Side-chain replacements in a minibinder against a DUF86 domain-containing protein

Target sequence: MKLEKHLENLRETLAVLGECVQKGLYTERQRTIGFHCSAGAVDLVEVYLHRDHLIDPGKQLKHDWFLSLRKAQERLDVDFPHKQRILELLLDIETRRDLLCYGPPQEKEMVQKAIGAFNQLKALLESTGVAYE

Starting binder, 93 residues: HIDWKKIIEILEEILQDLEEDNDELSFQIDAIKIIIRKLKKQKNKKDSKDKIKKAEYRLKELKIIRKINRIVIEILRTIIEIVKEIEKREEKQ

The predicted pose of the binder on its target:
Amino acid sequence: MKLEKHLENLRETLAVLGECVQKGLYTERQRTIGFHCSAGAVDLVEVYLHRDHLIDPGKQLKHDWFLSLRKAQERLDVDFPHKQRILELLLDIETRRDLLCYGPPQEKEMVQKAIGAFNQLKALLESTGVAYE
Amino acid sequence: HIDWKKIIEILEEILQDLEEDNDELSFQIDAIKIIIRKLKKQKNKKDSKDKIKKAEYRLKELKIIRKINRIVIEILRTIIEIVKEIEKREEKQ
């Protein structure tokens, strides 16, 4: 997937998450929020890794890598700045997506923590100089 | 007698509210950035130029507000840690 396509997808995610937050639709849209936090997180990291050539141009991240920190480290066997924290945030987001999309209904706090983790990941990656606009 | 657990509970509720505000500010900032990007693509110089200037001023305002909110969040986190340490010490007698 081209870098610009990741940015287009991310802009859609930011618009959807922003609307859910603005309208206070946390529990009512928890499946949508969970999906977009997960998809957006992968887009954030893809842009970061490919912008700085930290990963082979043809390699793409897969969501099932981030259900286990061990599997994530095995599949992303390259070193890059903030790797441990990035993987921890991806694991947190993906674990919450599983609950929000496929588990029993979650309380507002769980949904907000998914959004918080997404924004923490975005802020971390922006601190390295990445622009997502 | 000071109910440190109640104080911690109240402070953590305030922290959660501030973190919600930070998330909302972040999405508002991202929305403005997207608008600016679209306006710059149009390049219809007179109309777009004024709208870009107004949007960039709003973006600067939101970034300042978010920076202040983040500072307050960090101060509150520090206060909560201190109060939790006080509570632990008083439980030891």

The site is a mostly helical surface where the target's L14, L17, G18, V21 and I115 form a nonpolar patch. The starting binder lays its first helix across it, with F27 on the patch. On one side, binder Q16, E20 and D23 make polar contacts with target K108, Q112 and N119. On the other, binder D30, K33, I34 and R37 meet a charged region containing target E4, R11, K122, E126 and E133.

All structures and binding effects described here come from computation, and none is measured in a laboratory. Each design makes one replacement in the working design, the best binder so far, and is compared with it.

Design 1. For Q to L at position 28, the prediction is that binding holds steady. This residue lies in the binder's first helix, but neither side chain makes lasting contact with the target, so the added hydrophobicity has no evident partner. Q28 stays.

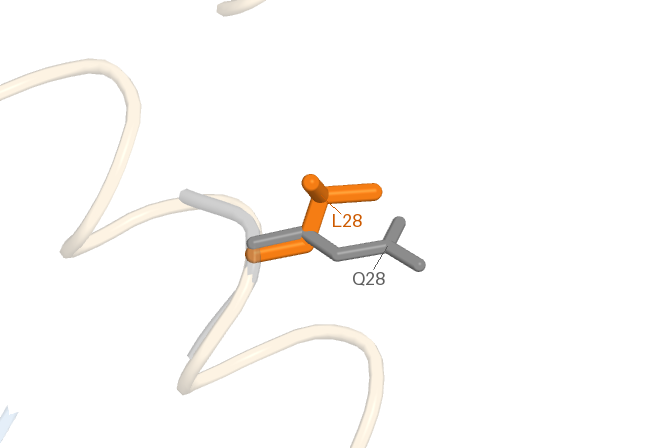
Q to L at binder position 28, with the old side chain gray and the new one orange; target residues, blue in these close-ups, are too distant to appear. In every panel, a dashed line is a polar contact in that particular model; the discussion ignores those that don't recur across predictions.

Design 2. Replacing R with F at position 70 has an unfavorable predicted effect on binding. The position is in the binder's second helix, and neither residue engages the target steadily, so the contacts do not explain the loss. R70 stays.

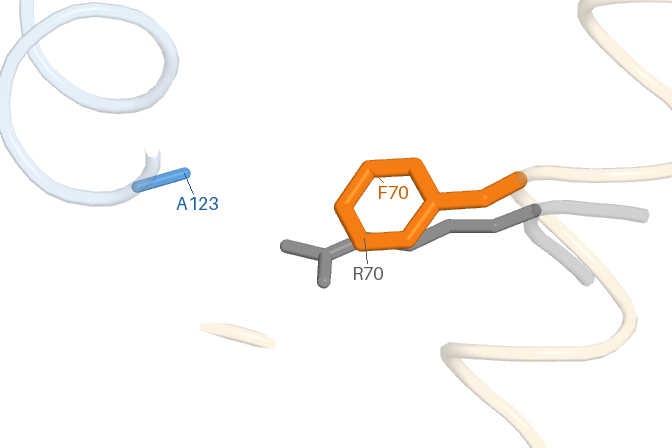
R to F at binder position 70, with target A123.

Design 3. If N to A at position 69 is introduced, binding is expected to improve. Neither side chain, again in the second helix, has a steady target contact. The only new interaction brings binder K33 near the like-charged target K122, which cannot account for a gain. Alanine favors helices more than asparagine does and may stabilize the binder itself. A69 enters the working design.

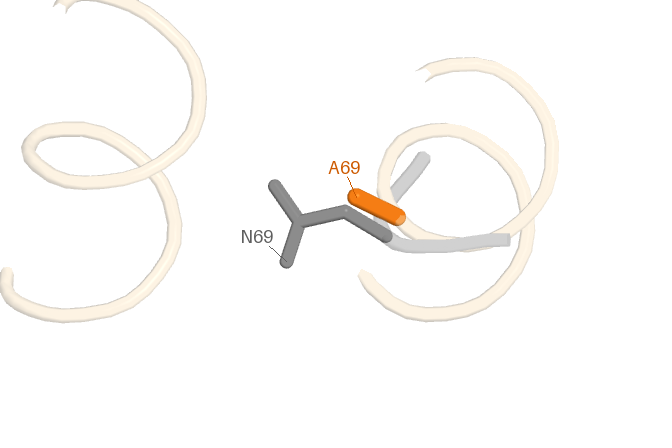
N to A at binder position 69, with no target residue near enough to draw.

Design 4. D to S at position 23 appears strongly unfavorable to modelled binding. The binder's aspartate hydrogen-bonds to target Q112 and N119 and rests against I115, whereas the serine variant cannot be placed reliably on the target. Serine is shorter and uncharged, and probably cannot sustain those bonds. D23 stays.

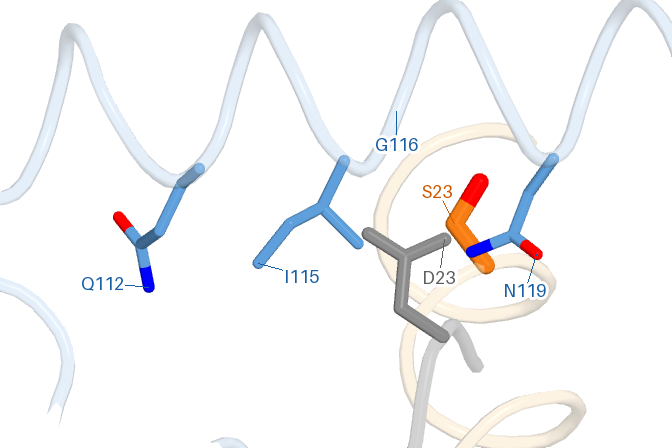
D to S at binder position 23, with target Q112, I115, G116 and N119.

Design 5. With D to L at position 30, the binder is predicted to perform far worse than the working design. The aspartate touches target L14 and forms a salt bridge with K122, though it also lies near the like-charged E126. Leucine yields no dependable complex. Lost charge pairing and added bulk are both possible causes, and this design does not separate them. D30 stays.

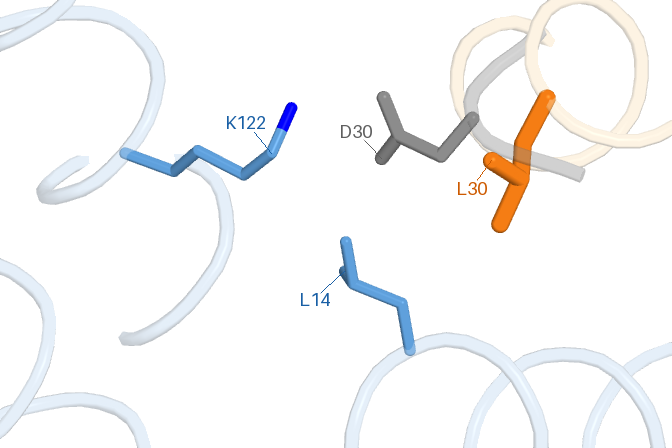
D to L at binder position 30, with target L14 and K122.

Design 6. Were the binder to take on E to W at position 24, predicted binding would be about the same. The glutamate touches only target V21. Tryptophan also reaches G18 and Q22, and binder E20 gains contact with target Y26. Covering more surface here brings no apparent benefit, and E24 stays.

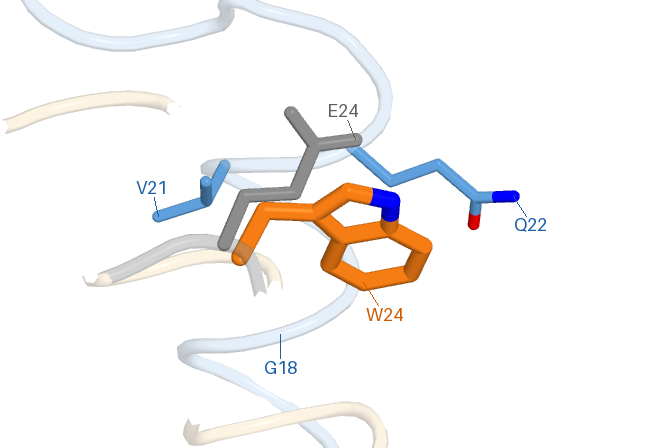
E to W at binder position 24, with target G18, V21 and Q22.

Design 7. For D to A at position 30, the computed result is that binding improves. Alanine gives up the salt bridge with target K122, but it keeps contact with L14, adds E133 and leaves no negative charge beside E126. Binder K33 now pairs with target E133 and is no longer close to K122, while binder I34 also reaches E133. A small, neutral side chain seems to let this part of the helix settle against the target. A30 joins A69 in the working design.

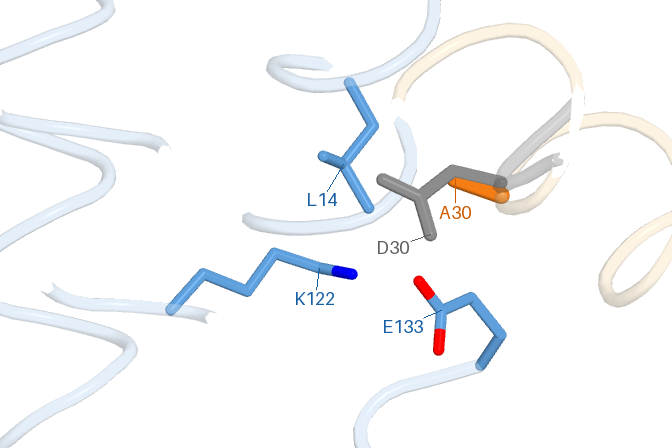
D to A at binder position 30, with target L14, K122 and E133.

Design 8. Replacing A with E at position 30 has a strongly unfavorable predicted effect. Glutamate keeps contact with target L14 and restores the K122 salt bridge, but also the like-charge approach to E126. Binder K33 again nears target K122, and binder I34 loses both R11 and E133. A new hydrogen bond from binder R37 to the backbone of target E133 evidently does not compensate. The longer, charged side chain may hold the helix away. A30 stays.

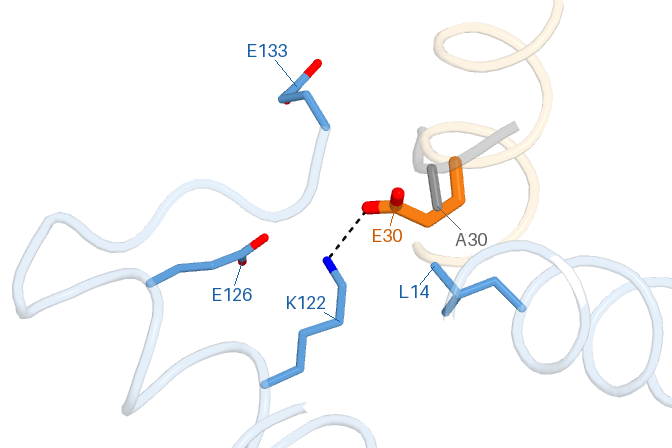
A to E at binder position 30, with target L14, K122, E126 and E133.

Design 9. If D to S at position 23 is introduced again, now alongside A30, binding is expected to be severely impaired. Here the aspartate lies against target I115 and hydrogen-bonds to N119, and serine once more leaves the binding position uncertain. The gain at position 30 does not appear to make D23 dispensable, and it stays.

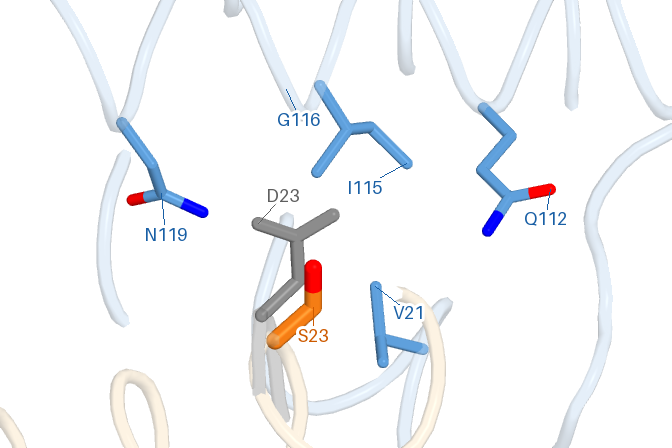
D to S at binder position 23, laid onto the earlier design's pose, with target V21, Q112, I115, G116 and N119.

Design 10. I to R at position 34 seems highly unfavorable to modelled binding. The binder's isoleucine sits against target R11 and E133, and with arginine no convincing arrangement emerges. Although arginine could in principle pair with E133, it would put a long, positive side chain beside R11, a plausible source of crowding and repulsion. I34 stays.

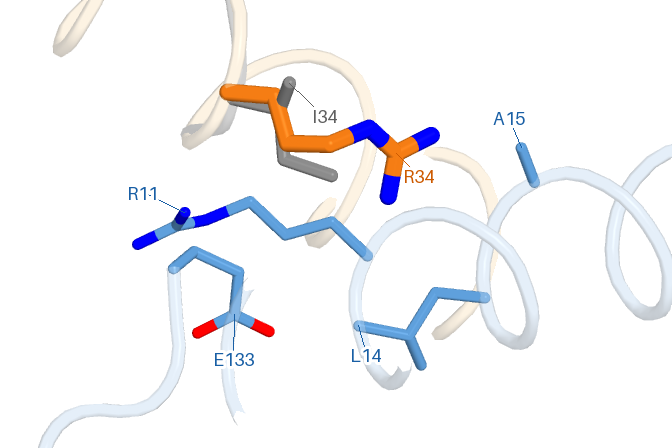
I to R at binder position 34, laid onto the earlier design's pose, with target R11, L14, A15 and E133.

Design 11. The variant with A to T at position 31 performs far worse in the prediction. The alanine has no steady target contact, yet threonine leaves the complex poorly defined. Lost contacts cannot explain this. Threonine branches close to the backbone and may disturb the binder's first helix or its fit within the fold. A31 stays.

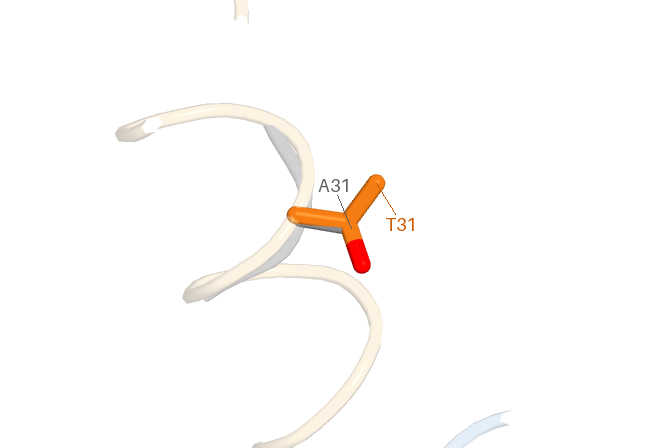
A to T at binder position 31, laid onto the earlier design's pose, with no target residue near enough to draw.

Design 12. Were F to V at position 27 adopted, the expected result would be weaker binding. The phenylalanine ring spans target L14, L17, G18, V21, I115 and F118, while valine reaches only L17 and V21. Binder Q16 loses its hydrogen bond to Q112, E20 its salt bridge with K108, and D23 its contact with I115. Binder E24 gains target Y26 and D23 a backbone hydrogen bond with N119, but valine is probably too small for the patch. F27 stays.

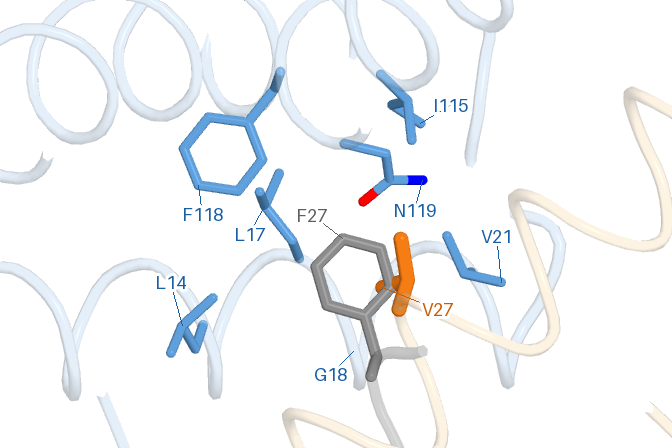
F to V at binder position 27, with target L14, L17, G18, V21, I115, F118 and N119.

Design 13. For D to L at position 23, the prediction is that binding deteriorates sharply. Leucine trades the aspartate's contacts with target I115 and N119 for L17 and F118, and the binder shifts. Its E19 gains target G116 and N119, and its E20 gains V21, but the Q16 bond to Q112, the E20 bridge to K108 and the F27 contact with L17 all disappear. Together with the serine results, this suggests that aspartate helps set the helix in position. D23 stays.

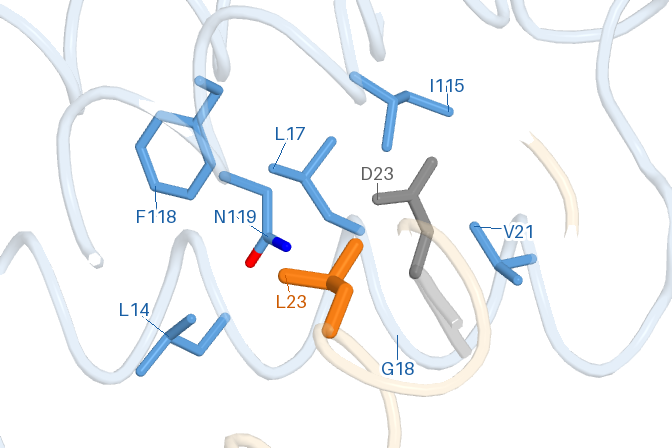
D to L at binder position 23, with target L14, L17, G18, V21, I115, F118 and N119.

Design 14. Replacing A with V at position 30 has a large unfavorable effect on computed binding. Valine touches the same target residues as alanine, L14 and E133. However, binder I34 loses R11 and E133, and binder R37 loses its salt bridge with target E4. Since valine is uncharged, size or shape is the likelier problem, which also fits the leucine and glutamate results. A30 stays.

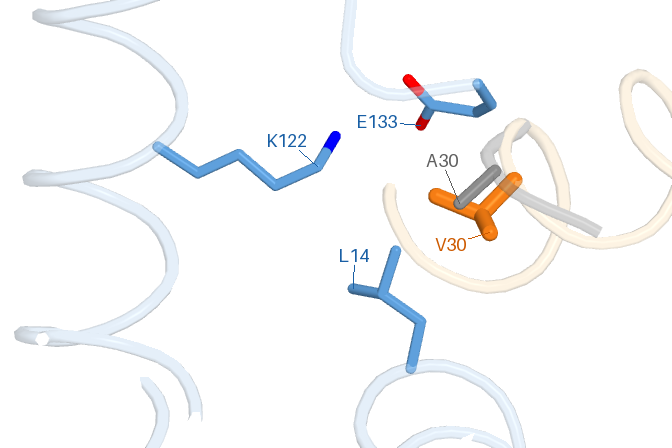
A to V at binder position 30, with target L14, K122 and E133.

Design 15. If E to H at position 24 is introduced, essentially no change in binding is predicted. Histidine touches target V21 just as glutamate does. As with tryptophan, the position seems indifferent to losing its negative charge and gaining a ring. E24 stays.

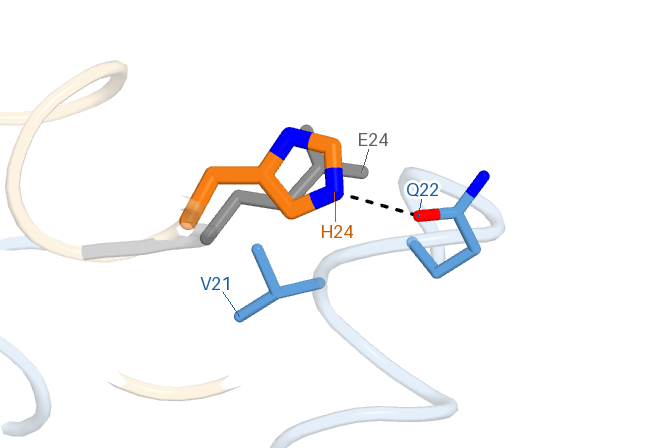
E to H at binder position 24, with target V21 and Q22.

Design 16. F to L at position 27 appears unfavorable to predicted binding. Leucine keeps target L17, V21, I115 and F118 and adds N119, but misses L14 and G18. Binder Q16, E20, D23 and E24 lose and gain the same contacts as with valine. Hydrophobicity alone seems insufficient without the reach of the flat ring. F27 stays.

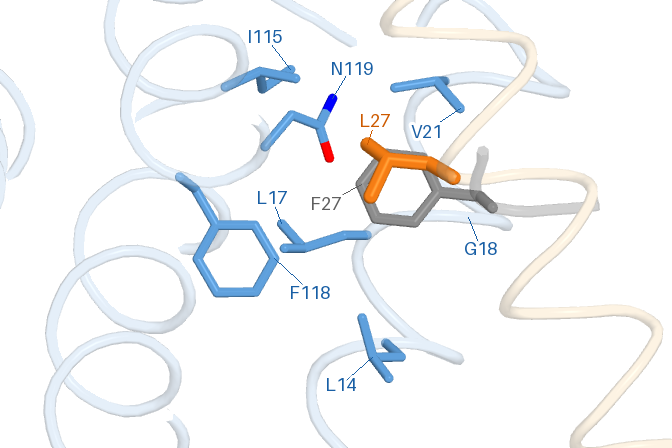
F to L at binder position 27, with target L14, L17, G18, V21, I115, F118 and N119.

Design 17. With F to P at position 27, the binder is computed to perform far worse than the working design, and no reliable placement is found. Proline removes the ring that covers the target's nonpolar patch. It also cannot donate a backbone hydrogen bond, so it probably distorts the binding helix. F27 stays.

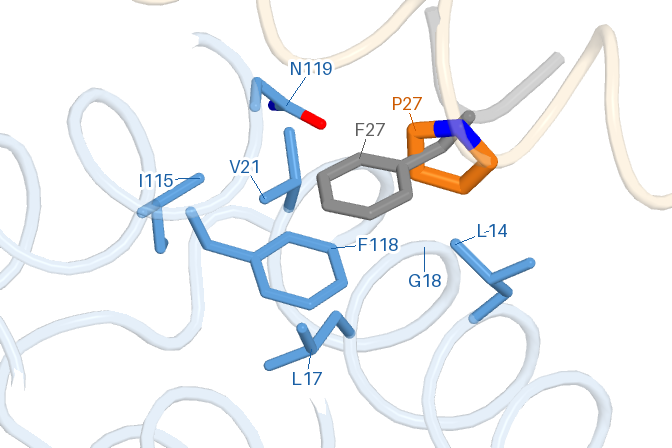
F to P at binder position 27, laid onto the earlier design's pose, with target L14, L17, G18, V21, I115, F118 and N119.

The best binder overall is design 7, which carries N to A at position 69 and D to A at position 30. Its predicted binding is far better than that of the starting binder, and its interface is modelled with confidence.

Final sequence: HIDWKKIIEILEEILQDLEEDNDELSFQIAAIKIIIRKLKKQKNKKDSKDKIKKAEYRLKELKIIRKIARIVIEILRTIIEIVKEIEKREEKQ

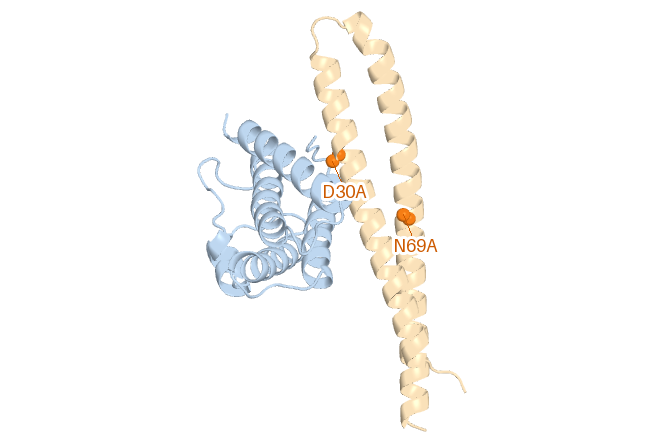
The final complex, with the target pale blue, the binder pale orange and the side chains that differ from the start as orange spheres.

Against this target, the predictions favor a helix with phenylalanine at binder position 27, covering the patch from target L14 to F118. They favor aspartate at 23, hydrogen-bonded to target N119, and alanine at 30, where a small side chain beside target L14 and E133 does better than a salt bridge to K122. Isoleucine at 34, against target R11 and E133, is preferred to arginine. Binder Q16, E20, K33 and R37 add polar contacts with target Q112, K108, E133 and E4, respectively, although no replacement tests them.

Binder positions 24 and 28 tolerate the replacements tried. Away from direct contact, the predictions favor alanine at 31 and 69 and arginine at 70. They argue against serine or leucine at 23, smaller side chains or proline at 27, and added bulk or negative charge at 30.